User: Which surface does this antibody Fv cover on its target, a bacterial addiction module toxin of the RelE/StbE family?

Target: MEVAFSKSFKKEFSKRIKSTPSEKEFWTKLEIFIADPFHQLLKTHKLSGKLKGLWSFSVEYDVRVIFYITKDKPKKAVFVDIGTHHEVY

Starting Fv: VH: EVQLVQSGPEVKKPGASIKVSCRASGYTFTDYGITWVRQAPGQGLEWMGWIRPKDGYDNSAQKFQGRVTMTTDTSTSTAYMEVRSLRSDDTAVYYCARGDGGGSSSGRLDYWGQGTLVTVSS VL: DIVMTQSPLSLPVTLGQPASISCRSSRGLKKVAGLLPLNWFQQRPGQSPRRLIHNASNRSSGVPDRFSGSGSRTDFTLKISRVEAEDVGVYYCMQYYSEIATFGQGTKVEIK

Here is the predicted structure of the unmutated complex.
């Protein structure tokens, strides 16, 4: 899976994740995601409500990435947010 | 007991479409992906694509993108694979197989359908 | 796409003797969550494929212990310690390191 970081993702990553213990876990989960975005460890699922059309995967307890998948060939995942449940939902 | 039962053999002309069904039983259909594999006469296995019944996510090998549509009907626990604009080199046995519930094409493929022979001739 | 290359493509064997099948990937397969993303399948004449080995070395349920898998990165091997008549068929490796999986060309095992 090809991955792109949106401007909003980069902003929230720098604010919430960079230089915290969660950063190491993010890079670990990103390797898994690139190989298999639906790997069981990621707990990937579609979102509903105001985030309908988006997906979520778990970095660690209470920290998630919000993304969408493009319809183009090849498919690409675009990361749009990262943070705790309260921060991203 | 896990079973995948496919639709019967079909003969088609070039330019037509074929839709193969794969009815699953013996497990929770939405917990596992469905993978489609074909085998031309006397040839090896060719991975085509997969679909997640849980959320409808699908993907396919580049060779099939634009010609192949995969769908599911969770109310009947059935997966479908359609090939459009058939050519003679689409003559093959088409298999469905159960994938991993949490992975893409991941390494399960533990149960296979009986295969569906599709013959494309003019 | 990751290309999987099997050798030999044809393997005549004597009953009771060992058999070994090689599978090489065009790209090194890394472990994903600690597991190597490679399967082995057996297809007996006239039958659907059957999974023999998953995660490169894990014997699938109901598979006799004469079958074993090994390897890492680009080089993988399936071994049959003592070939039986029921082992006749075509054997395939499959990588699932990529979301777009690929099979090797197959190795036809026959009794001499």
């Amino acid at each position: 899976m090809e991955v792109a970081f949106s401007k909003s993702f980069k902003k929230e990553f720098s604010k919430r994740i960079k230089s915290t213990p969660s950063e190491k876990e993010f890079w670990t989960k990103l390797e898994i995601f690139i190989a298999d975005p639906f790997h069981q460890l990621l707990k990937t699922h579609k979102l509903s409500g105001k985030l309908k059309g988006l997906w979520s995967f778990s970095v660690e307890y209470d920290v998630r990435v919000i993304f969408y998948i493009t319809k183009d060939k090849p498919k690409k995942a675009v990361f749009v947010d990262i943070g705790t449940h309260h921060e991203v939902y | 007991e896990v079973q995948l039962v496919q639709s019967g053999p079909e003969v088609k002309k070039p330019g037509a479409s074929i839709k193969v069904s794969c009815r699953a039983s013996g497990y929770t259909f939405t917990d596992y992906g469905i993978t489609w594999v074909r085998q031309a006469p006397g040839q090896g296995l060719e991975w085509m694509g997969w679909i997640r019944p849980k959320d409808g996510y699908d993907n396919s090998a580049q060779k099939f993108q634009g010609r192949v549509t995969m769908t599911t009907d969770t109310s009947t626990s059935t997966a479908y694979m359609e090939v459009r604009s058939l050519r003679s080199d689409d003559t093959a046995v088409y298999y469905c197989a159960r994938g991993d519930g949490g992975g893409s094409s991941s390494g399960r493929l533990d149960y296979w359908g009986q295969g569906t022979l599709v013959t494309v001739s003019s | 796409d990751i290309v999987m290359t099997q050798s030999p493509l044809s393997l005549p064997v004597t009953l009771g003797q060992p058999a070994s099948i090689s599978c090489r990937s065009s790209r090194g397969l890394k472990k994903v969550a600690g597991l190597l993303p490679l399967n082995w399948f057996q297809q007996r004449p006239g039958q659907s494929p059957r999974r023999l080995i998953h995660n490169a070395s894990n014997r699938s349920s109901g598979v006799p212990d004469r079958f074993s898998g090994s390897g890492s990165r680009t080089d993988f091997t399936l071994k049959i310690s003592r070939v039986e008549a029921e082992d006749v068929g075509v054997y395939y490796c499959m990588q699932y390191y990529s979301e777009i999986a690929t099979f090797g060309q197959g190795t036809k095992v026959e009794i001499k």

Reply: It covers the target loop around Phe38, the adjoining helix, the strand residues Trp55 and Ile69, and several lysines. All structures and binding changes here come from computer prediction rather than experiment. HC and LC mark the antibody's heavy and light chains, each numbered sequentially.

User: What happens with HC Tyr57Gln, HC Asp100Ser and LC Glu99Ser?

Reply: HC Tyr57, in CDR-H2, lies against target Phe38, Trp55, Ile69 and Lys75. HC Asp100 grazes target Gln40, and LC Glu99 grazes target Met1, Ala35 and Pro37. Predicted binding is much weaker than for the starting baseline, and no reliable pose emerges. Losing the aromatic ring may matter most, though its effect is not isolated.

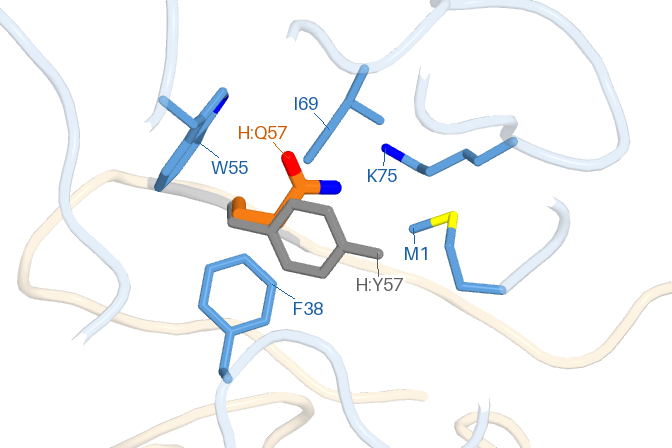
HC Tyr57Gln is overlaid on the earlier pose near target Phe38, Trp55, Ile69 and Lys75, with the old side chain gray, the new orange and the target blue. Each close-up shows one of several predicted models, with close polar atoms joined by dashes; the discussion ignores those that don't recur across predictions.

User: And HC Arg52Gln, Tyr57Arg and Gly103Pro?

Reply: HC Arg52 and Tyr57 both rest on target Phe38, while HC Gly103, in CDR-H3, skims target Asp36, Phe38 and His39. This design is a far poorer predicted binder, with uncertain placement. Disturbed packing around target Phe38 or a stiffened CDR-H3 could be responsible.

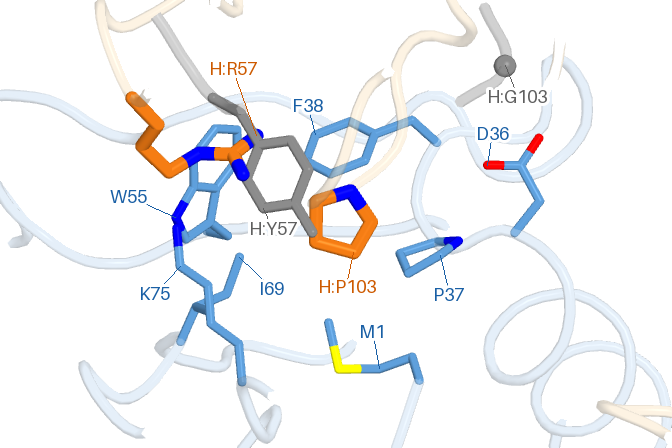
HC Tyr57Arg and Gly103Pro appear with target Asp36, Phe38 and Trp55.

User: What about HC Asp55Trp with LC Glu99Trp?

Reply: HC Asp55 touches target Lys46 and Trp55, its backbone hydrogen bonding to the lysine. LC Glu99, in CDR-L3, makes only light contact. Predicted binding is much weaker. Without a dependable pose, crowding by the bulky rings is only a guess.

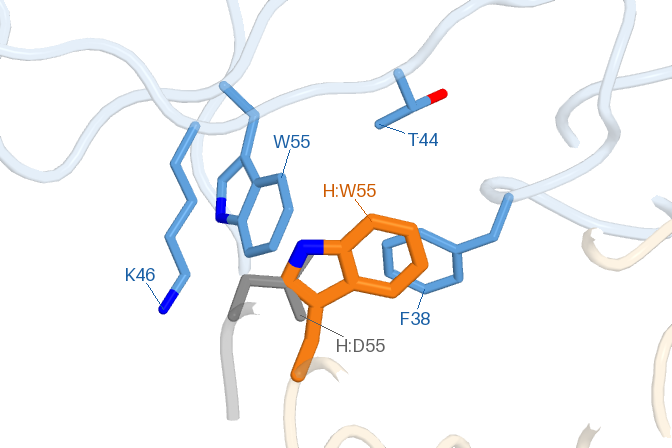
HC Asp55Trp is shown with target Phe38, Thr44, Lys46 and Trp55.

User: How does HC Ser104Asn fare alone?

Reply: This CDR-H3 serine hydrogen bonds to target Asp36 through both backbone and side chain. Predicted binding is essentially unchanged, so the baseline stays. Asparagine rests against the aspartate without those bonds, suggesting they are dispensable.

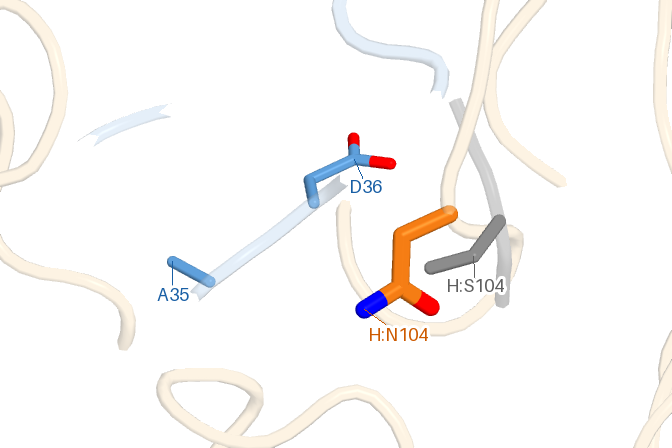
HC Ser104Asn is drawn beside target Ala35 and Asp36.

User: And its neighbor, HC Ser105Asp?

Reply: That serine has no lasting contact with the target. Predicted binding is stronger, and this design becomes the baseline. The aspartate makes no lasting contact either, so direct contacts do not explain the gain.

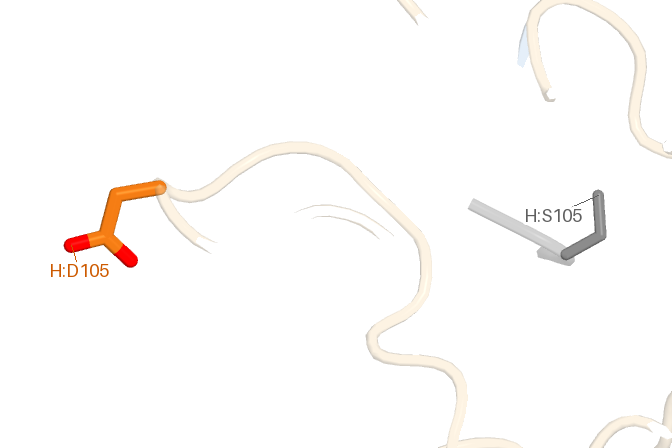
HC Ser105Asp is shown with the old binder overlaid on the new pose and no target residue nearby.

User: What do HC Gly101Tyr, HC Gly103Glu and LC Tyr97Asn do?

Reply: Neither glycine consistently touches the target in this baseline, while LC Tyr97 leans on target Ala35. The result is a much poorer predicted binder that cannot be placed reliably. CDR-H3 may need its flexible glycines, and asparagine offers less packing surface than tyrosine.

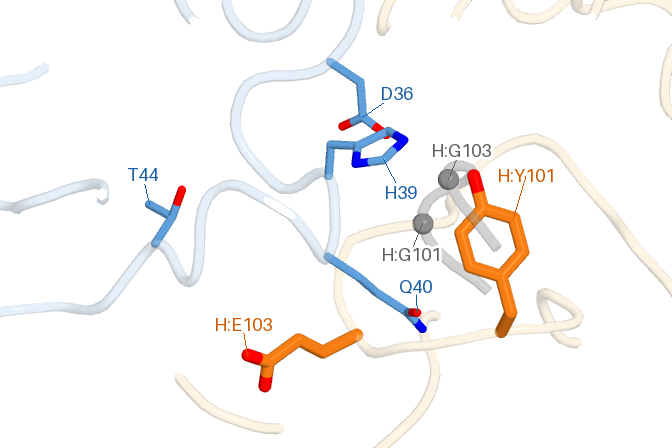
HC Gly101Tyr and Gly103Glu are overlaid on the earlier pose near target Asp36, His39 and Gln40.

User: How about HC Lys54Ile, Gly101Ile and Arg108Ser?

Reply: Of these, only HC Arg108 in CDR-H3 engages the target, through a salt bridge to its Asp36. Predicted binding is weaker. The bridge disappears, while HC Ile101 brushes target Phe38 and the HC Ser104 backbone gains a hydrogen bond to target Asp36. These additions probably do not repay the lost charge pair.

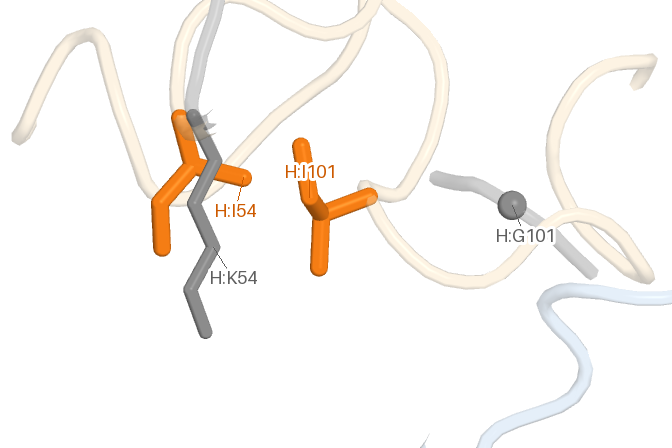
HC Gly101Ile and Lys54Ile are shown in the new pose, with no target residue close enough to draw.

User: And HC Gly103Ala with LC Ser98Lys?

Reply: The glycine has no persistent contact, and the serine just reaches target Ala35. Predicted binding is far weaker, with no trustworthy pose. Alanine may restrict the loop, or the long, charged lysine may fit badly.

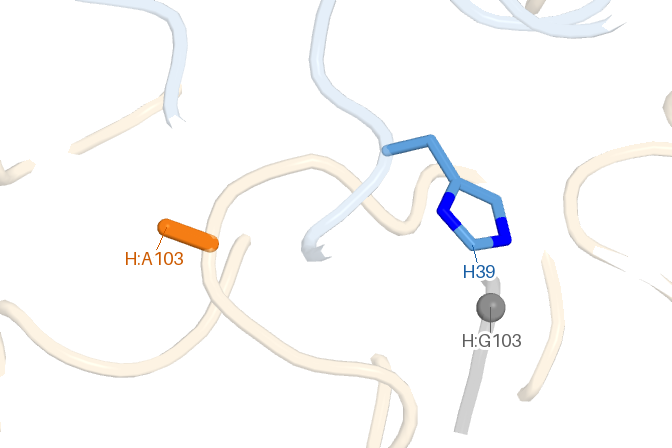
HC Gly103Ala is overlaid on the earlier pose beside target His39.

User: What comes of HC Gly103Leu, HC Arg108Gln and LC Tyr97Phe?

Reply: The glycine lacks a regular partner, the arginine pairs with target Asp36, and the tyrosine meets target Ala35. This design is a poorer predicted binder. Leucine contacts target Asp36 and His39, with a backbone hydrogen bond to the aspartate, and phenylalanine keeps the tyrosine's contact. Neutral glutamine loses the salt bridge, again a plausible cost.

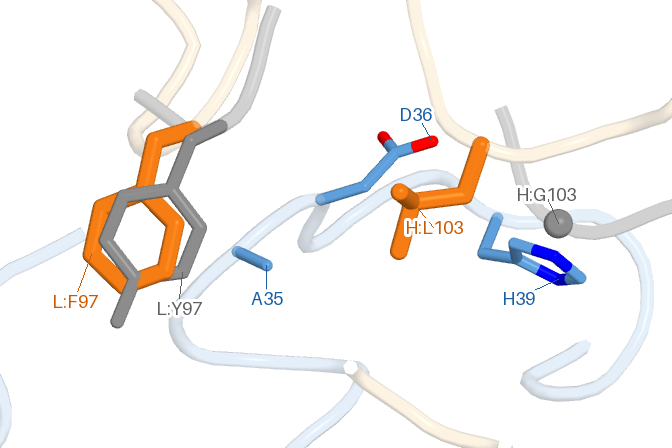
HC Gly103Leu and LC Tyr97Phe appear with target Ala35, Asp36 and His39.

User: What about LC Lys30Arg, Lys31Ser and Leu35Gln?

Reply: None of these CDR-L1 residues holds a steady target contact. Predicted binding is stronger, and all three replacements join the baseline. LC Arg30 forms a salt bridge with target Glu31, LC Gln35 grazes target Gln40, and LC Ser31 stays unengaged. LC Val32 trades target Ala35 for His39, LC Ala33 reaches target Leu41, and LC Glu99 meets target Asp36. Both the charge pair and the resettled loop may help, but no single replacement can take the credit.

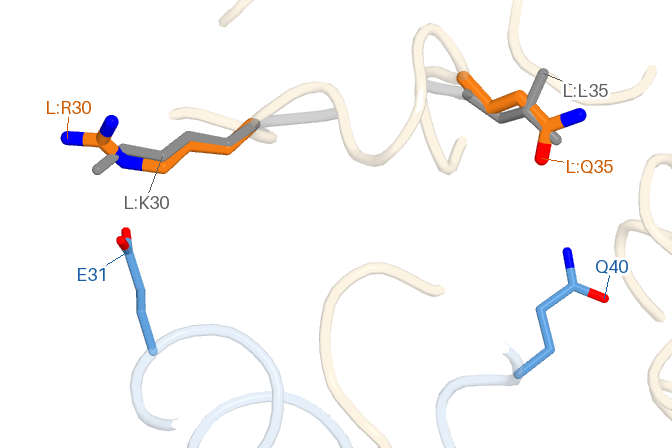
LC Lys30Arg and Leu35Gln are drawn with target Glu31 and Gln40.

User: And LC Ala33Pro with LC Ala101Gly?

Reply: LC Ala33 sits against target Leu41, while LC Ala101, in CDR-L3, has no stable contact. This is a better predicted binder and becomes the baseline. Neither new residue engages the target, and LC Val32 loses target Ile32, so the contacts offer no explanation. A change in loop shape is one possibility.

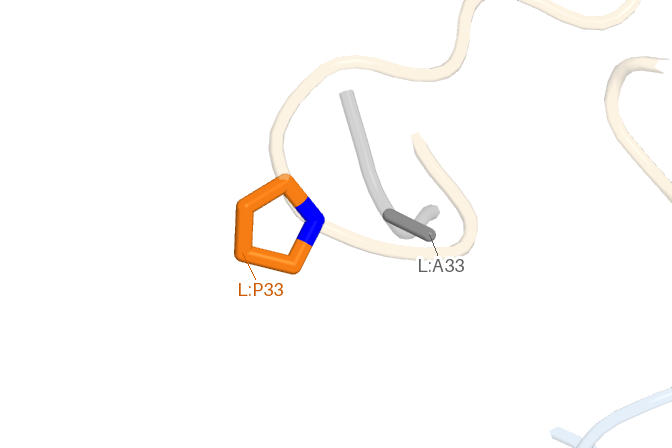
LC Ala33Pro is shown in the new pose, with no target residue in drawing range.

User: How do HC Asn59Gln, HC Ser104Arg and LC Glu99His fare?

Reply: HC Asn59 touches target Lys75, and HC Ser104 skims target Gln40. LC Glu99 now lies along target Asp36 and Pro37, sharing a backbone hydrogen bond with target Ala35. Predicted binding is much weaker. Histidine keeps only the proline contact, arginine still just skims, and LC Val32 loses target Leu41. HC Gln59 adds target Pro74 and a hydrogen bond to the backbone of target Lys75, which also gains a salt bridge from HC Asp58. The LC losses may outweigh these HC gains.

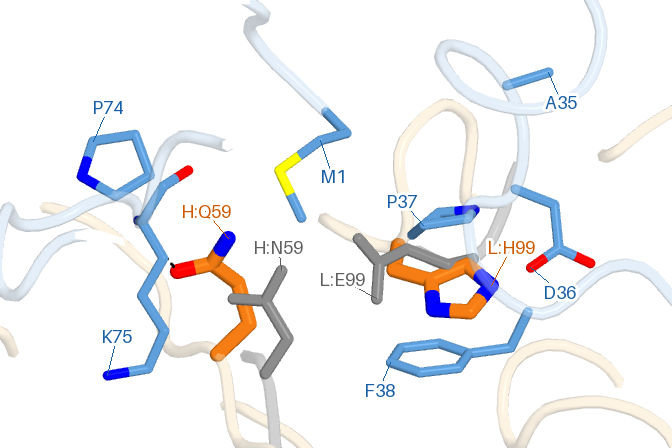
LC Glu99His and HC Asn59Gln appear with target Ala35, Asp36, Pro37, Pro74 and Lys75.

User: What does HC Gly103Thr do alone?

Reply: In this baseline the glycine lightly touches target Asp36 and His39. The design is a far poorer predicted binder. Threonine makes no lasting contact, although HC Ser104 now meets target Phe38 and hydrogen bonds to its backbone. The loop may need a backbone shape that glycine adopts easily. Size alone seems insufficient, since the design carrying leucine here suffers less.

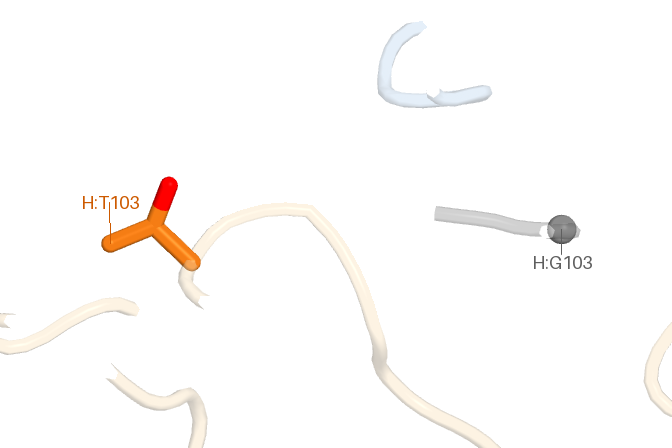
HC Gly103Thr is shown in the new pose, with no target residue near enough to include.

User: And HC Asp55Ser with HC Tyr57Pro?

Reply: The aspartate contacts target Lys46 and Trp55, and the tyrosine spans target Phe38, Trp55, Ile69 and Lys75. Predicted binding is far weaker, and placement is uncertain. Both replacements remove packing surface, and proline may also distort CDR-H2.

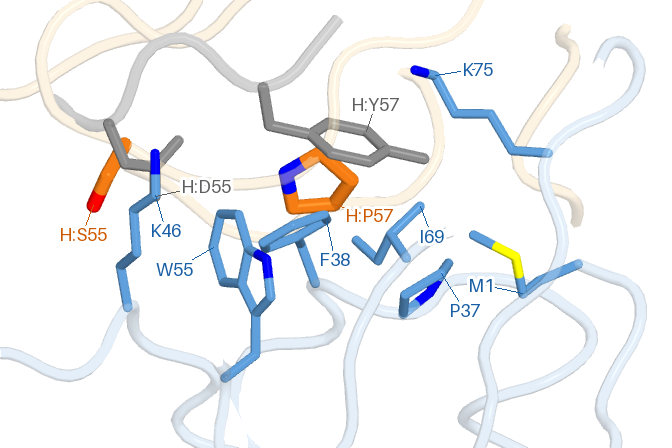
HC Tyr57Pro and Asp55Ser are overlaid on the earlier pose near target Phe38, Lys46, Trp55 and Ile69.

User: What about LC Ser98Val and Glu99Met?

Reply: The serine brushes target Ala35 and Asp36, while the glutamate holds its backbone bond to that alanine and touches target Asp36 and Pro37. This is a much poorer predicted binder, lacking a reliable pose. Two hydrophobic side chains may shift CDR-L3 or suit this partly polar edge badly.

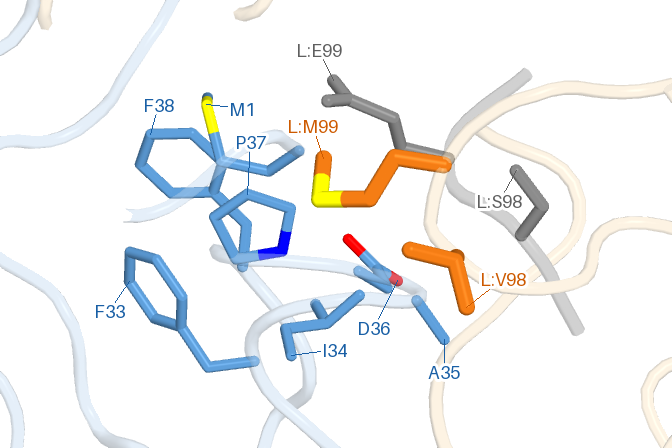
LC Glu99Met and Ser98Val are overlaid on the earlier pose near target Ala35, Asp36 and Pro37.

User: Which design comes out best overall?

Reply: It carries HC Ser105Asp plus LC Lys30Arg, Lys31Ser, Ala33Pro, Leu35Gln and Ala101Gly. Its predicted binding is much stronger than the starting design's, with a confidently modelled interface.

Final Fv: VH: EVQLVQSGPEVKKPGASIKVSCRASGYTFTDYGITWVRQAPGQGLEWMGWIRPKDGYDNSAQKFQGRVTMTTDTSTSTAYMEVRSLRSDDTAVYYCARGDGGGSDSGRLDYWGQGTLVTVSS VL: DIVMTQSPLSLPVTLGQPASISCRSSRGLRSVPGQLPLNWFQQRPGQSPRRLIHNASNRSSGVPDRFSGSGSRTDFTLKISRVEAEDVGVYYCMQYYSEIGTFGQGTKVEIK

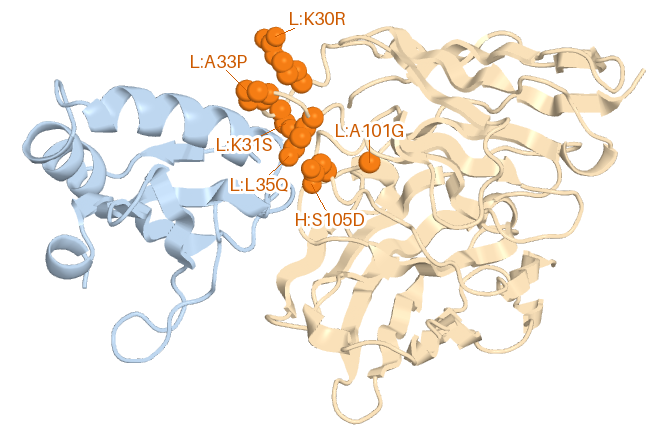
The final complex shows the target in pale blue and the binder in pale orange, with changed side chains as orange spheres.

User: So what does this target want from a binder?

Reply: The predictions favor surrounding target Phe38 with HC Trp50, Arg52 and an aromatic Tyr57, while HC Gly102 bonds to its backbone. Polar HC Asp55 and Asn59 meet target Lys46 and Lys75, and positive HC Arg108 pairs with target Asp36. Hydrophobic LC Val32 covers target His39 and Leu41, while LC Tyr97 and Glu99 hold target Ala35 through Pro37.

They disfavor replacing HC Gly103. Designs that change HC Asp55, Tyr57 or Arg108, or LC Ser98 or Glu99, are also poorer predicted binders, though none of those replacements is isolated. The predicted gains come from keeping this core and adjusting the loops around it.